The starting design is an antibody Fv directed at the mitochondrial protein preY.

Target sequence: MVKGGGLMKQVVFNKSLLQYLACPLSKEPLRYCEKSQELVSDAIGVAYPIIDGIPCLKPMRGRIIDSSKAEPSSAK

Starting design: VH: QVQLQQSGAELVRPGTSVKVSCKASGYDFAASRMEWIKQRPGQGLEWIGVIHAALDYINYNEKFRVKATLTADKSSSTAYMQLSSLTSDDSAVYFCARYPFDYWGQGTLVTVSA VL: DIVMTQAAPSVPVTPGESVSISCRSSKSLQYSDDPAYLFWFLQRPGQSPQVLIYRTTTRASGVPDRFSGSGSGTAFTLRISRVEAEDVGVYYCMQGTESPFTFGSGTRLEIK

Predicted complex (target, then binder):
């Protein structure tokens, strides 16, 4: 597979750390999604970003997985 | 043991409102998300919307945005769905289910009759 | 909205046989996540739906291994080996990839 752009070295998340991590909201184990560079809480459908190999496990950093589509006015 | 207990059947008149409750036990409701689903008798399933208590996030299927209002009371671990301006098309069984749909309430039959 | 199509409204089966139930989406369910957020449910008469499979291939707790899911992109299959009488009911697929979540119309499994 041909990569676009120049050569870059990526800092890769150390998968051995998964056993020490939990979702900050659900407290359940997280699943590593390598393609999107996220840790996913399947219990609540929230994905947390991994930036430069470092998981960002703050509740405010959670992306709601099913909200990727443009969302209509949501609050009532 | 996770359990979702819904309020009982409702027989209501057109043009009124009804509020269905879904009481959660056996898990941390405040850190979870609750889905609402409609099933008309003998027919398929429609997703109404979601309330994500931990993130103060509510999202509706556009079809139900005016019809349904989702709320939650964390202190009682109870989710609510209010249906407004009822018509015969709103007659259905309504379910609550926690994401990822591994536990469902028993369903609440709402019957709208003139 | 993503349309989920279950082309067969019913599938007859003899107990002990294997059966496959198909589901297609109008749009690829492979986004940034792998596997796709594709669910299978069984609804027995008079009961609430029960999840069998989530994320295309993952069996829910307590679901026998004779239930298996497969597929990718727009085409998905639930396979039931050695069908038992308790397996009768309506099987629904659902996509949980984007809002609104949408269900297939259901496939009724009937004993011959």
């Amino acid at each position: 597979m041909v990569k676009g752009g120049g050569l870059m070295k990526q800092v890769v998340f150390n998968k051995s750390l998964l056993q020490y991590l939990a979702c900050p909201l659900s407290k359940e184990p997280l699943r590593y999604c390598e393609k999107s560079q996220e840790l996913v809480s399947d219990a609540i459908g929230v994905a947390y970003p991994i930036i430069d190999g470092i998981p960002c496990l703050k509740p405010m950093r959670g992306r709601i997985i099913d909200s990727s589509k443009a969302e209509p006015s949501s609050a009532k | 043991q996770v359990q979702l207990q819904q309020s009982g059947a409702e027989l209501v008149r057109p043009g009124t409102s009804v509020k269905v409750s879904c009481k959660a036990s056996g898990y941390d409701f405040a850190a979870s998300r609750m889905e609402w689903i409609k099933q008309r008798p003998g027919q398929g399933l429609e997703w109404i919307g979601v309330i994500h208590a931990a993130l103060d996030y509510i999202n509706y299927n556009e079809k139900f945005r005016v019809k349904a209002t989702l709320t939650a009371d964390k202190s009682s671990s109870t989710a609510y769905m209010q249906l407004s301006s009822l018509t015969s098309d709103d007659s259905a069984v309504y379910f609550c289910a926690r994401y990822p749909f591994d536990y469902w309430g028993q369903g609440t039959l709402v019957t709208v009759s003139a | 909205d993503i349309v989920m199509t279950q082309a067969a409204p019913s599938v007859p089966v003899t107990p002990g046989e294997s059966v496959s139930i198909s589901c297609r989406s109008s749009k690829s369910l492979q986004y940034s996540d792998d596997p796709a957020y594709l669910f299978w449910f069984l609804q027995r008469p008079g009961q609430s739906p029960q999840v069998l499979i989530y994320r295309t291939t993952t069996r829910a707790s307590g679901v026998p291994d004779r239930f298996s899911g497969s597929g990718s992109g727009t085409a998905f299959t639930l396979r039931i080996s050695r069908v038992e009488a308790e397996d009768v009911g309506v099987y629904y697929c659902m996509q949980g990839t984007e809002s609104p979540f949408t269900f297939g119309s259901g496939t009724r499994l009937e004993i011959k």

Residues are numbered sequentially along each chain, not by an antibody scheme. All structures and binding effects described here are predictions from modelled interfaces, not measurements.

The heavy chain covers a largely nonpolar patch. Heavy-chain A54, L55 and Y57 lie over target L25 and I64, Y99 rests on target A43, I44 and G45, and R33 lies against target I44 while forming a salt bridge with target D66. Light-chain S99 and F101 also meet target D66, the former through a backbone-to-backbone hydrogen bond. Light-chain Y37 hydrogen-bonds to target R31 and touches target I65, and light-chain R55 pairs with target D42, close to the like charge of target R31.

Round 1 tests light-chain Y31F/R55Y. Y31 has no stable contact in the starting design, while R55 touches target R31 and D42. Our calculations indicate that the pair strongly disfavors complex formation. No reliable binding mode emerges. Losing the salt bridge to target D42 is a plausible cause, though the swaps are not separated.

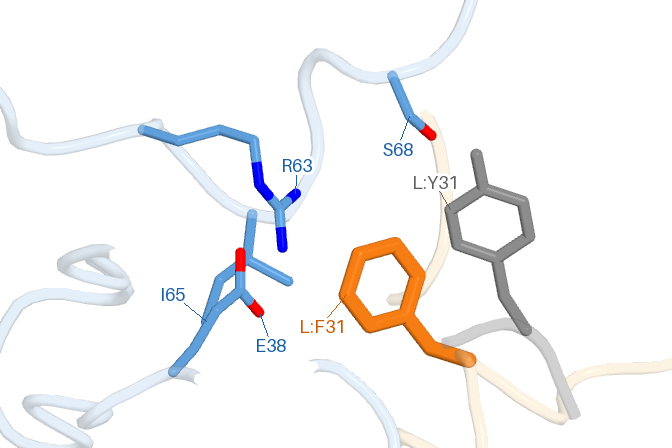
Light-chain Y31F, overlaid on the earlier pose near target E38, R63, I65 and S68, with the old side chain gray, the new one orange and target residues blue. Only one of the repeated predictions is pictured each time, with dashes for its possible hydrogen bonds; some don't hold up in repeat predictions, and the text doesn't count them.

Round 2 applies light-chain S32F/T97I/F101L to the starting design. S32 only grazes target C33 and K35, T97 grazes target I65 and D66, and F101 rests on target D66. With these swaps applied, modelled binding is greatly enhanced, and the variant becomes the current lead. F32 lies against target C33, K35 and S36, while I97 and L101 keep their predecessors' contacts. Light-chain Y31 now touches target C33 and hydrogen-bonds to target E38 and R63. The larger ring may fill space that serine leaves empty and settle the loop, but the gain belongs to the three swaps together.

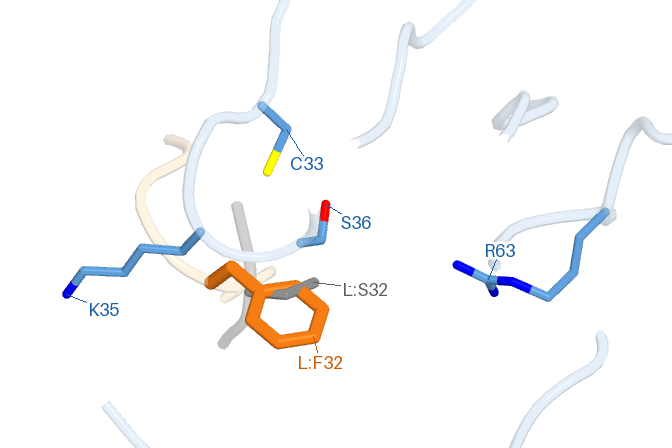
Light-chain S32F with target C33, K35, S36 and R63.

Round 3 tests heavy-chain L55I/Y57H/P100Y. L55 covers target L25 and I64, Y57 touches target I64 and S67, and P100 just reaches target D42 and A43. With the three in place, predicted binding falls sharply. The model finds no dependable pose. Reshaping both residues over target I64 may spoil the fit, as may a bulky ring in place of proline.

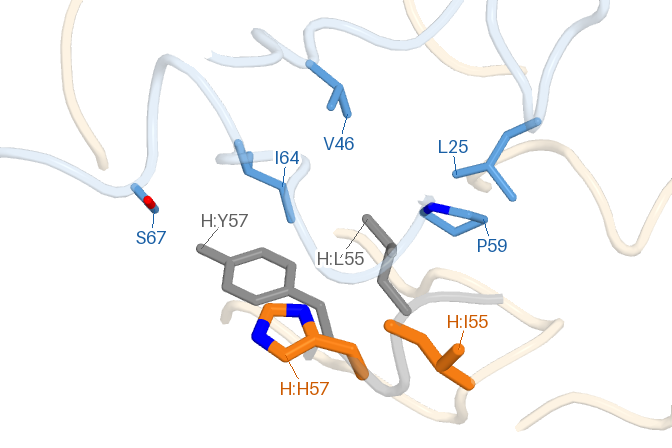
Heavy-chain Y57H and L55I, overlaid on the earlier pose near target L25, V46, P59, I64 and S67.

Round 4 tests light-chain Y31F/Y37T. Y31 hydrogen-bonds to target E38 and R63 and touches target C33 and I65, while Y37 engages target R31 and I65. Predicted affinity for the variant goes down. Neither new residue holds a stable contact, and heavy-chain L55 loses target I64. Phenylalanine lacks the hydroxyl and threonine lacks the reach, which probably explains the missing hydrogen bonds.

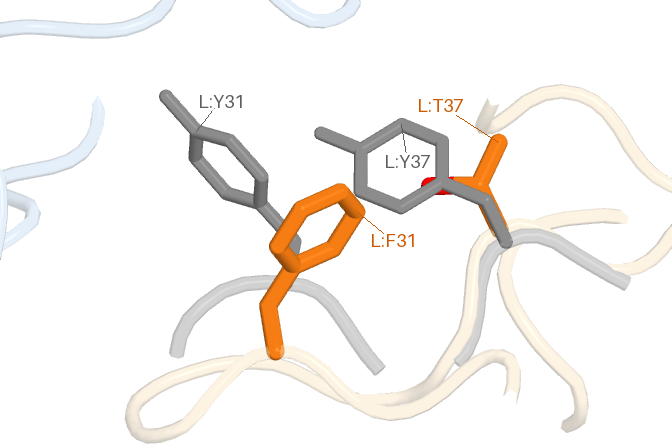
Light-chain Y31F and Y37T, with the earlier binder overlaid on the new pose and no target residue close enough to draw.

Round 5 makes the single swap heavy-chain R33P, at the arginine that spans target I44 and D66. With R33P, the binder is expected to bind much less tightly. No well-defined complex results. Proline offers neither the charge nor the long side chain, and may also distort the loop.

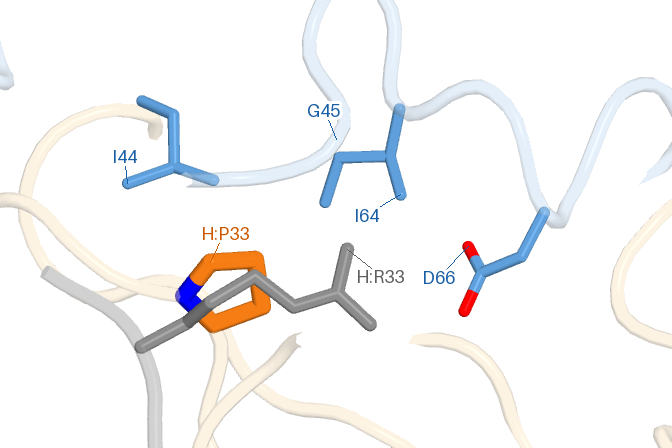
Heavy-chain R33P with target I44, G45, I64 and D66.

Round 6 combines heavy-chain R33Y with light-chain Y37L. The arginine meets target I44 and D66, and the tyrosine meets target R31 and I65. Our calculations indicate that the combination weighs heavily against complex formation. The binder's placement becomes uncertain, perhaps because a salt bridge and a hydrogen bond are removed together.

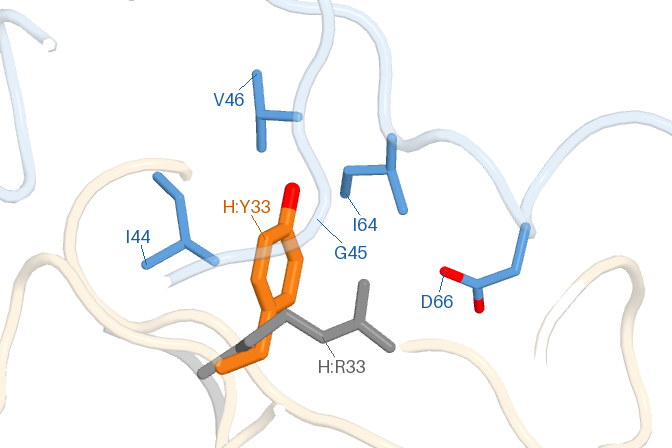
Heavy-chain R33Y, overlaid on the earlier pose near target I44, G45, V46, I64 and D66.

Round 7 joins heavy-chain Y57W/P100D with light-chain L101Y. Y57 lies on target I64 and S67, P100 skims target D42 and A43, and L101 touches target D66. With these applied, modelled binding is greatly reduced. No trustworthy pose is found. The aspartate could be repelled by target D42, and the larger rings could crowd the interface.

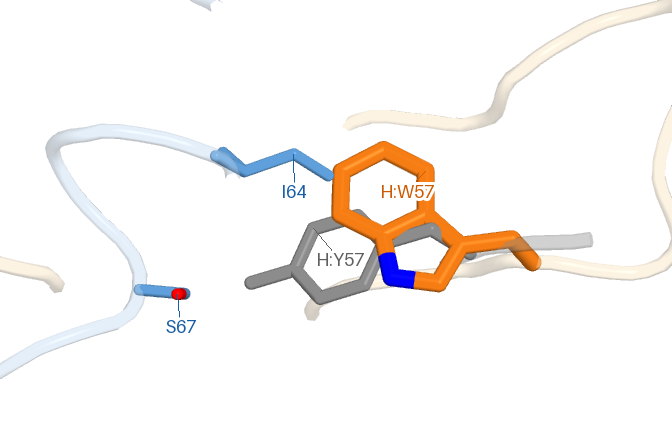
Heavy-chain Y57W, overlaid on the earlier pose near target I64 and S67.

Round 8 tests heavy-chain R33Q/H52Q/Y99I. R33 contacts target I44 and D66, H52 brushes target L25 and I44, and Y99 covers target A43 to G45. With the set in place, computed binding falls steeply. The model cannot place the binder with confidence. All three positions border target I44, so its surroundings change just as the charge facing target D66 disappears.

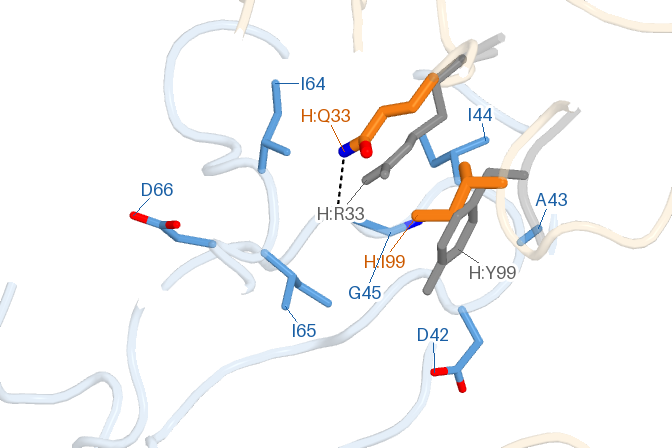
Heavy-chain R33Q and Y99I with target D42, A43, I44, G45, I64, I65 and D66.

Round 9 makes heavy-chain A53L, at a position with no stable target contact. Predicted affinity for the A53L variant goes up, and it becomes the current lead. The leucine also stays clear of the target. However, heavy-chain R33 and H52 gain hydrogen bonds to the backbone of target I44, and H52 presses against that residue, while heavy-chain A31 loses target L25. The effect seems indirect, possibly a repositioning of the neighboring loops.

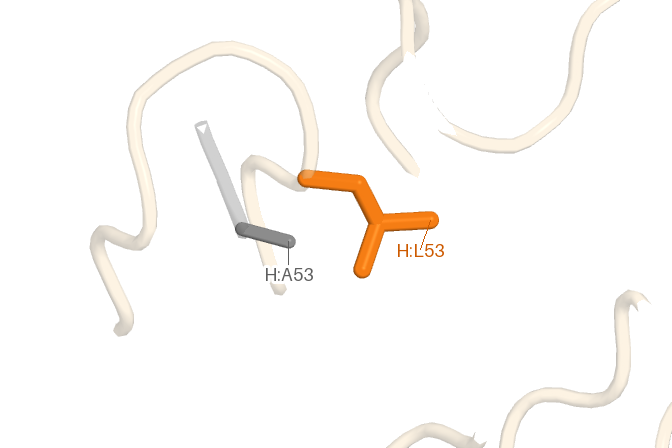
Heavy-chain A53L, with no target residue close enough to draw.

Round 10 tests heavy-chain R33Q alone. The arginine now hydrogen-bonds to the backbone of target I44, in addition to its packing and its salt bridge with target D66. With R33Q, the binder is expected to bind far less tightly. No convincing pose remains. Glutamine can donate hydrogen bonds but is shorter and neutral, suggesting that the site needs arginine's charge, reach or both.

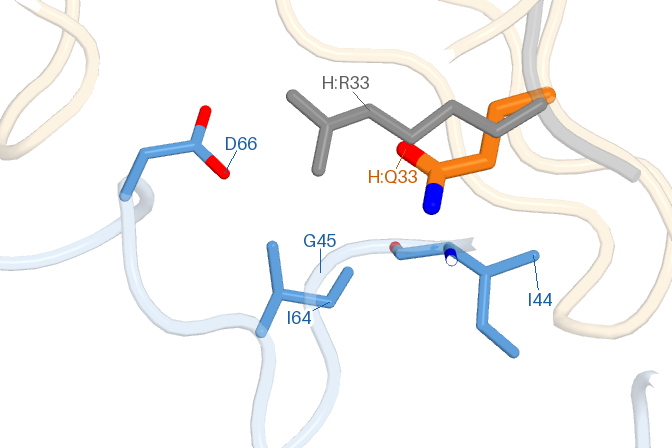
Heavy-chain R33Q, overlaid on the earlier pose near target I44, G45, I64 and D66.

Round 11 makes heavy-chain S32A, where serine only brushes target I44. Our calculations indicate that the swap is roughly neutral toward complex formation, and the current lead is kept. Alanine makes the same glancing contact, so the hydroxyl appears dispensable. A hydrogen bond from light-chain E98 to the backbone of target A70 is lost, with little apparent cost.

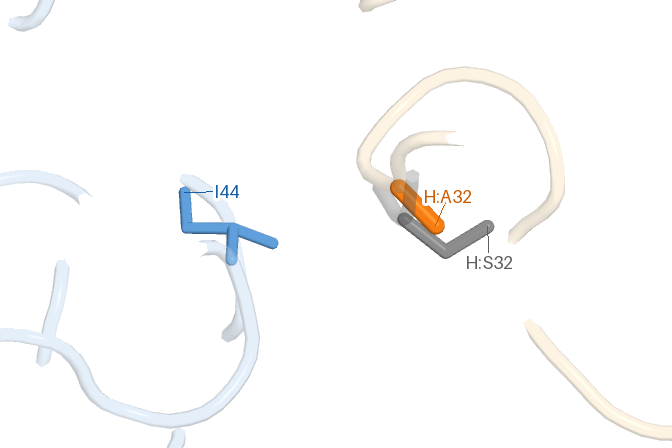
Heavy-chain S32A with target I44.

Round 12 tests light-chain Y31N/R55S/E98K. Y31 engages target C33, E38, R63 and I65, R55 meets target R31 and D42, and E98 touches target K69 and bonds to the backbone of target A70. With these applied, predicted binding is much reduced. N31 has no stable contact, S55 hardly reaches target R31 and D42, and K98 only grazes target D66. Light-chain D34 and Y37 also lose their bonds to target R31. The shorter side chains probably cannot sustain this polar network, and lysine may be unwelcome near target K69.

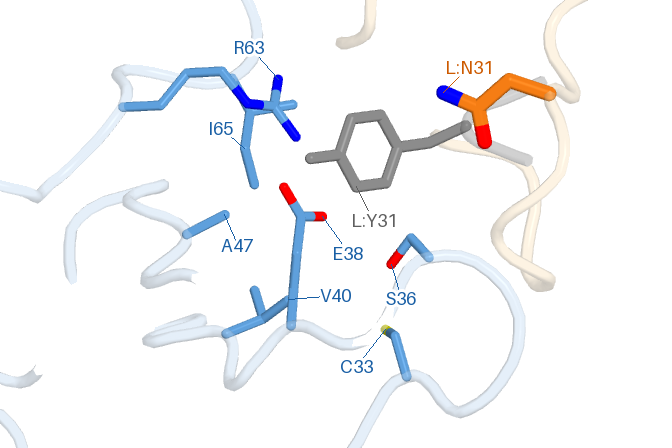
Light-chain Y31N with target C33, S36, E38, V40, A47, R63 and I65.

Round 13 pairs heavy-chain L55G with light-chain R55K. The leucine covers target L25 and I64, and the arginine forms the salt bridge with target D42. With both in place, modelled binding drops sharply. The complex has no reliable geometry. Glycine removes the nonpolar cover, and lysine keeps the charge without arginine's flat bonding group, so either could be responsible.

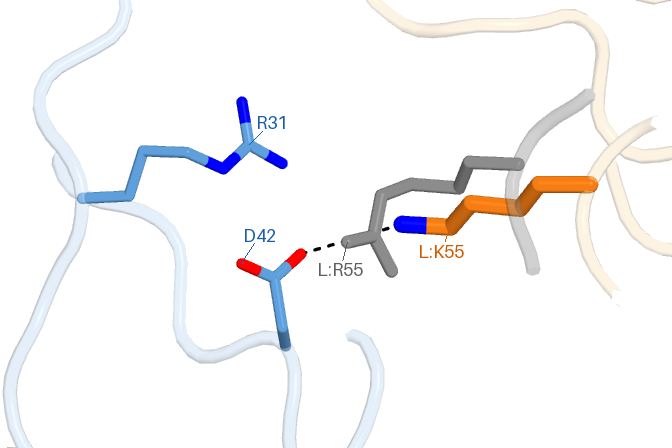
Light-chain R55K with target R31 and D42.

Round 14 combines heavy-chain R33F with light-chain R55E, replacing the arginines paired with target D66 and D42, respectively. Predicted affinity for the variant goes far down. No credible pose is obtained. Neither salt bridge can form, and the glutamate would face another acid, which nearby target R31 seems unable to offset.

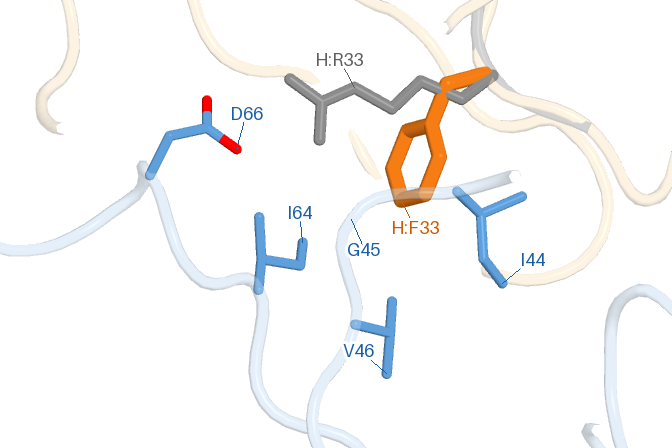
Heavy-chain R33F, overlaid on the earlier pose near target I44, G45, V46, I64 and D66.

Round 15 tests light-chain F32L/D33F/L101Q. F32 touches target K35 and S36, D33 touches target K35, and L101 rests on target D66. With these swaps, the binder is expected to bind less tightly. L32 retains only target S36, F33 lies on target K35, and Q101 hydrogen-bonds to target D66. Light-chain Y31 loses target C33, and light-chain R55 no longer lies snugly against target D42. The new hydrogen bond apparently does not make up for the looser packing.

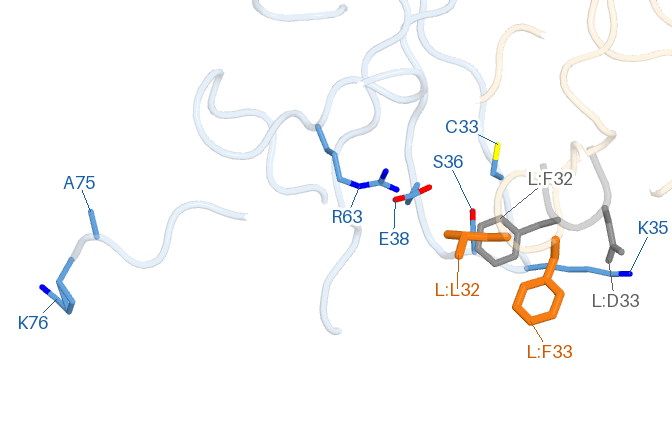
Light-chain F32L and D33F with target C33, K35, S36, E38, R63, A75 and K76.

Round 16 joins heavy-chain H52F with light-chain D34S. H52 touches target I44 and I64 and bonds to the I44 backbone, while D34 touches target C33 and forms a salt bridge with target R31. Our calculations indicate that the pair favors complex formation, and it becomes the current lead. F52 gives up the hydrogen bond but contacts target L25, I44, V46 and I64. S34 hydrogen-bonds to target R31, light-chain D33 gains target C33 and the backbone of target E34, and heavy-chain A31 regains target L25. A nonpolar ring plausibly suits this aliphatic cluster better than histidine, although neither swap is tested alone.

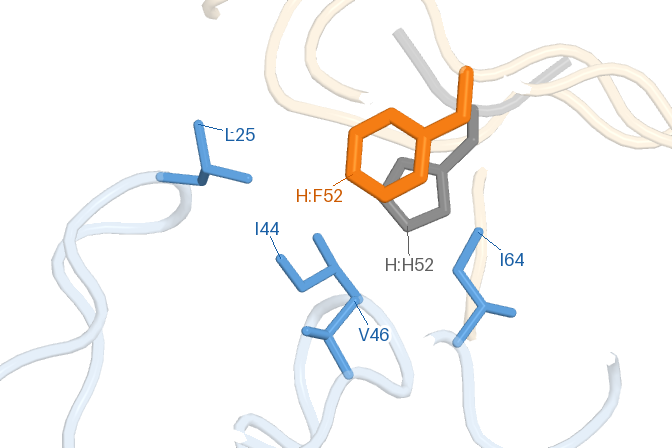
Heavy-chain H52F with target L25, I44, V46 and I64.

Round 17 tests light-chain F32D/D33N/I97T. F32 covers target C33, K35 and S36, D33 touches target C33 and K35 and bonds to the backbone of target E34 and K35, and I97 skims target I65 and D66. With these applied, computed binding is reduced. D32 touches target C33 and forms a salt bridge with target R31, N33 has no stable contact, and T97 remains marginal. Heavy-chain R33 also loses its hold on target I44. The added ion pair seems a poor exchange for the lost packing and backbone bonds.

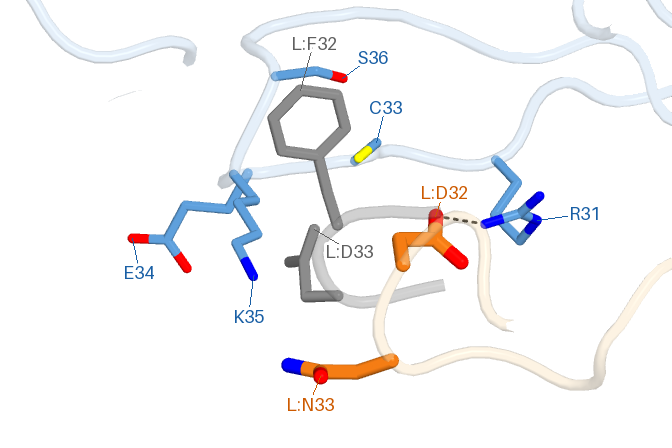
Light-chain F32D and D33N with target R31, C33, E34, K35 and S36.

Round 18 combines heavy-chain A54V/Y57G with light-chain F32Q. A54 touches target L25, Y57 lies on target I64 and S67, and F32 covers target C33, K35 and S36. With the three in place, predicted binding falls steeply. The model settles on no clear pose. Removing an aromatic contact from each chain is a likely cause, and valine may also crowd target L25.

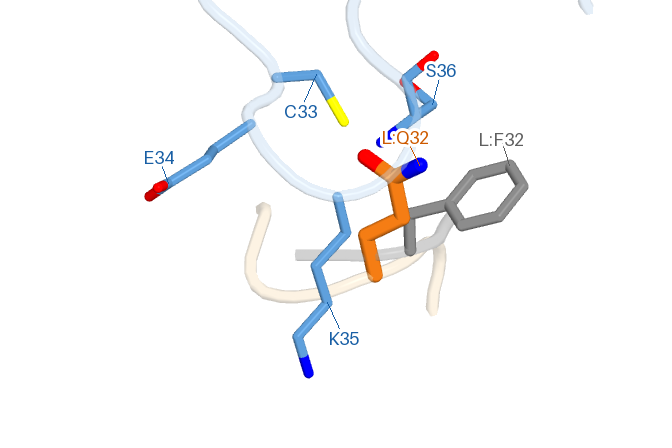
Light-chain F32Q, overlaid on the earlier pose near target C33, E34, K35 and S36.

The best design overall is that of round 16, carrying heavy-chain H52F/A53L and light-chain S32F/D34S/T97I/F101L. Its interface is modelled with confidence, and it is predicted to bind far better than the starting design.

Final design: VH: QVQLQQSGAELVRPGTSVKVSCKASGYDFAASRMEWIKQRPGQGLEWIGVIFLALDYINYNEKFRVKATLTADKSSSTAYMQLSSLTSDDSAVYFCARYPFDYWGQGTLVTVSA VL: DIVMTQAAPSVPVTPGESVSISCRSSKSLQYFDSPAYLFWFLQRPGQSPQVLIYRTTTRASGVPDRFSGSGSGTAFTLRISRVEAEDVGVYYCMQGIESPLTFGSGTRLEIK

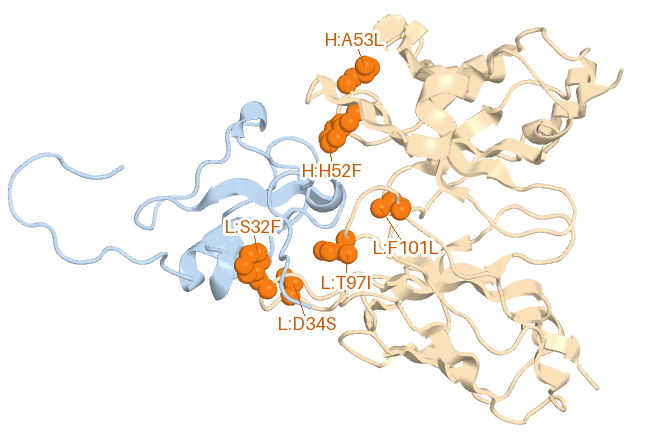
The final complex, with the target pale blue, the binder pale orange and side chains that differ from the start as orange spheres.

The predictions favor a binder that covers the target's nonpolar patch and pairs with the acids beside it. The clearest requirement is arginine at heavy-chain 33, spanning target I44 and D66. Around target L25, I44, V46 and I64, they favor aromatic and aliphatic side chains, namely heavy-chain F52, L55, Y57 and Y99, with L53 helping indirectly. On the light chain they favor an aromatic ring at 32 against target C33, K35 and S36, tyrosines at 31 and 37 to hydrogen-bond with target E38, R63 and R31, and arginine at 55 facing target D42. Except for heavy-chain 33 and 53, these preferences rest on contacts and grouped swaps. The modelled results argue against replacing either arginine, removing the bonding tyrosine hydroxyls, shrinking the nonpolar contacts, or trading established packing for a single new polar bond.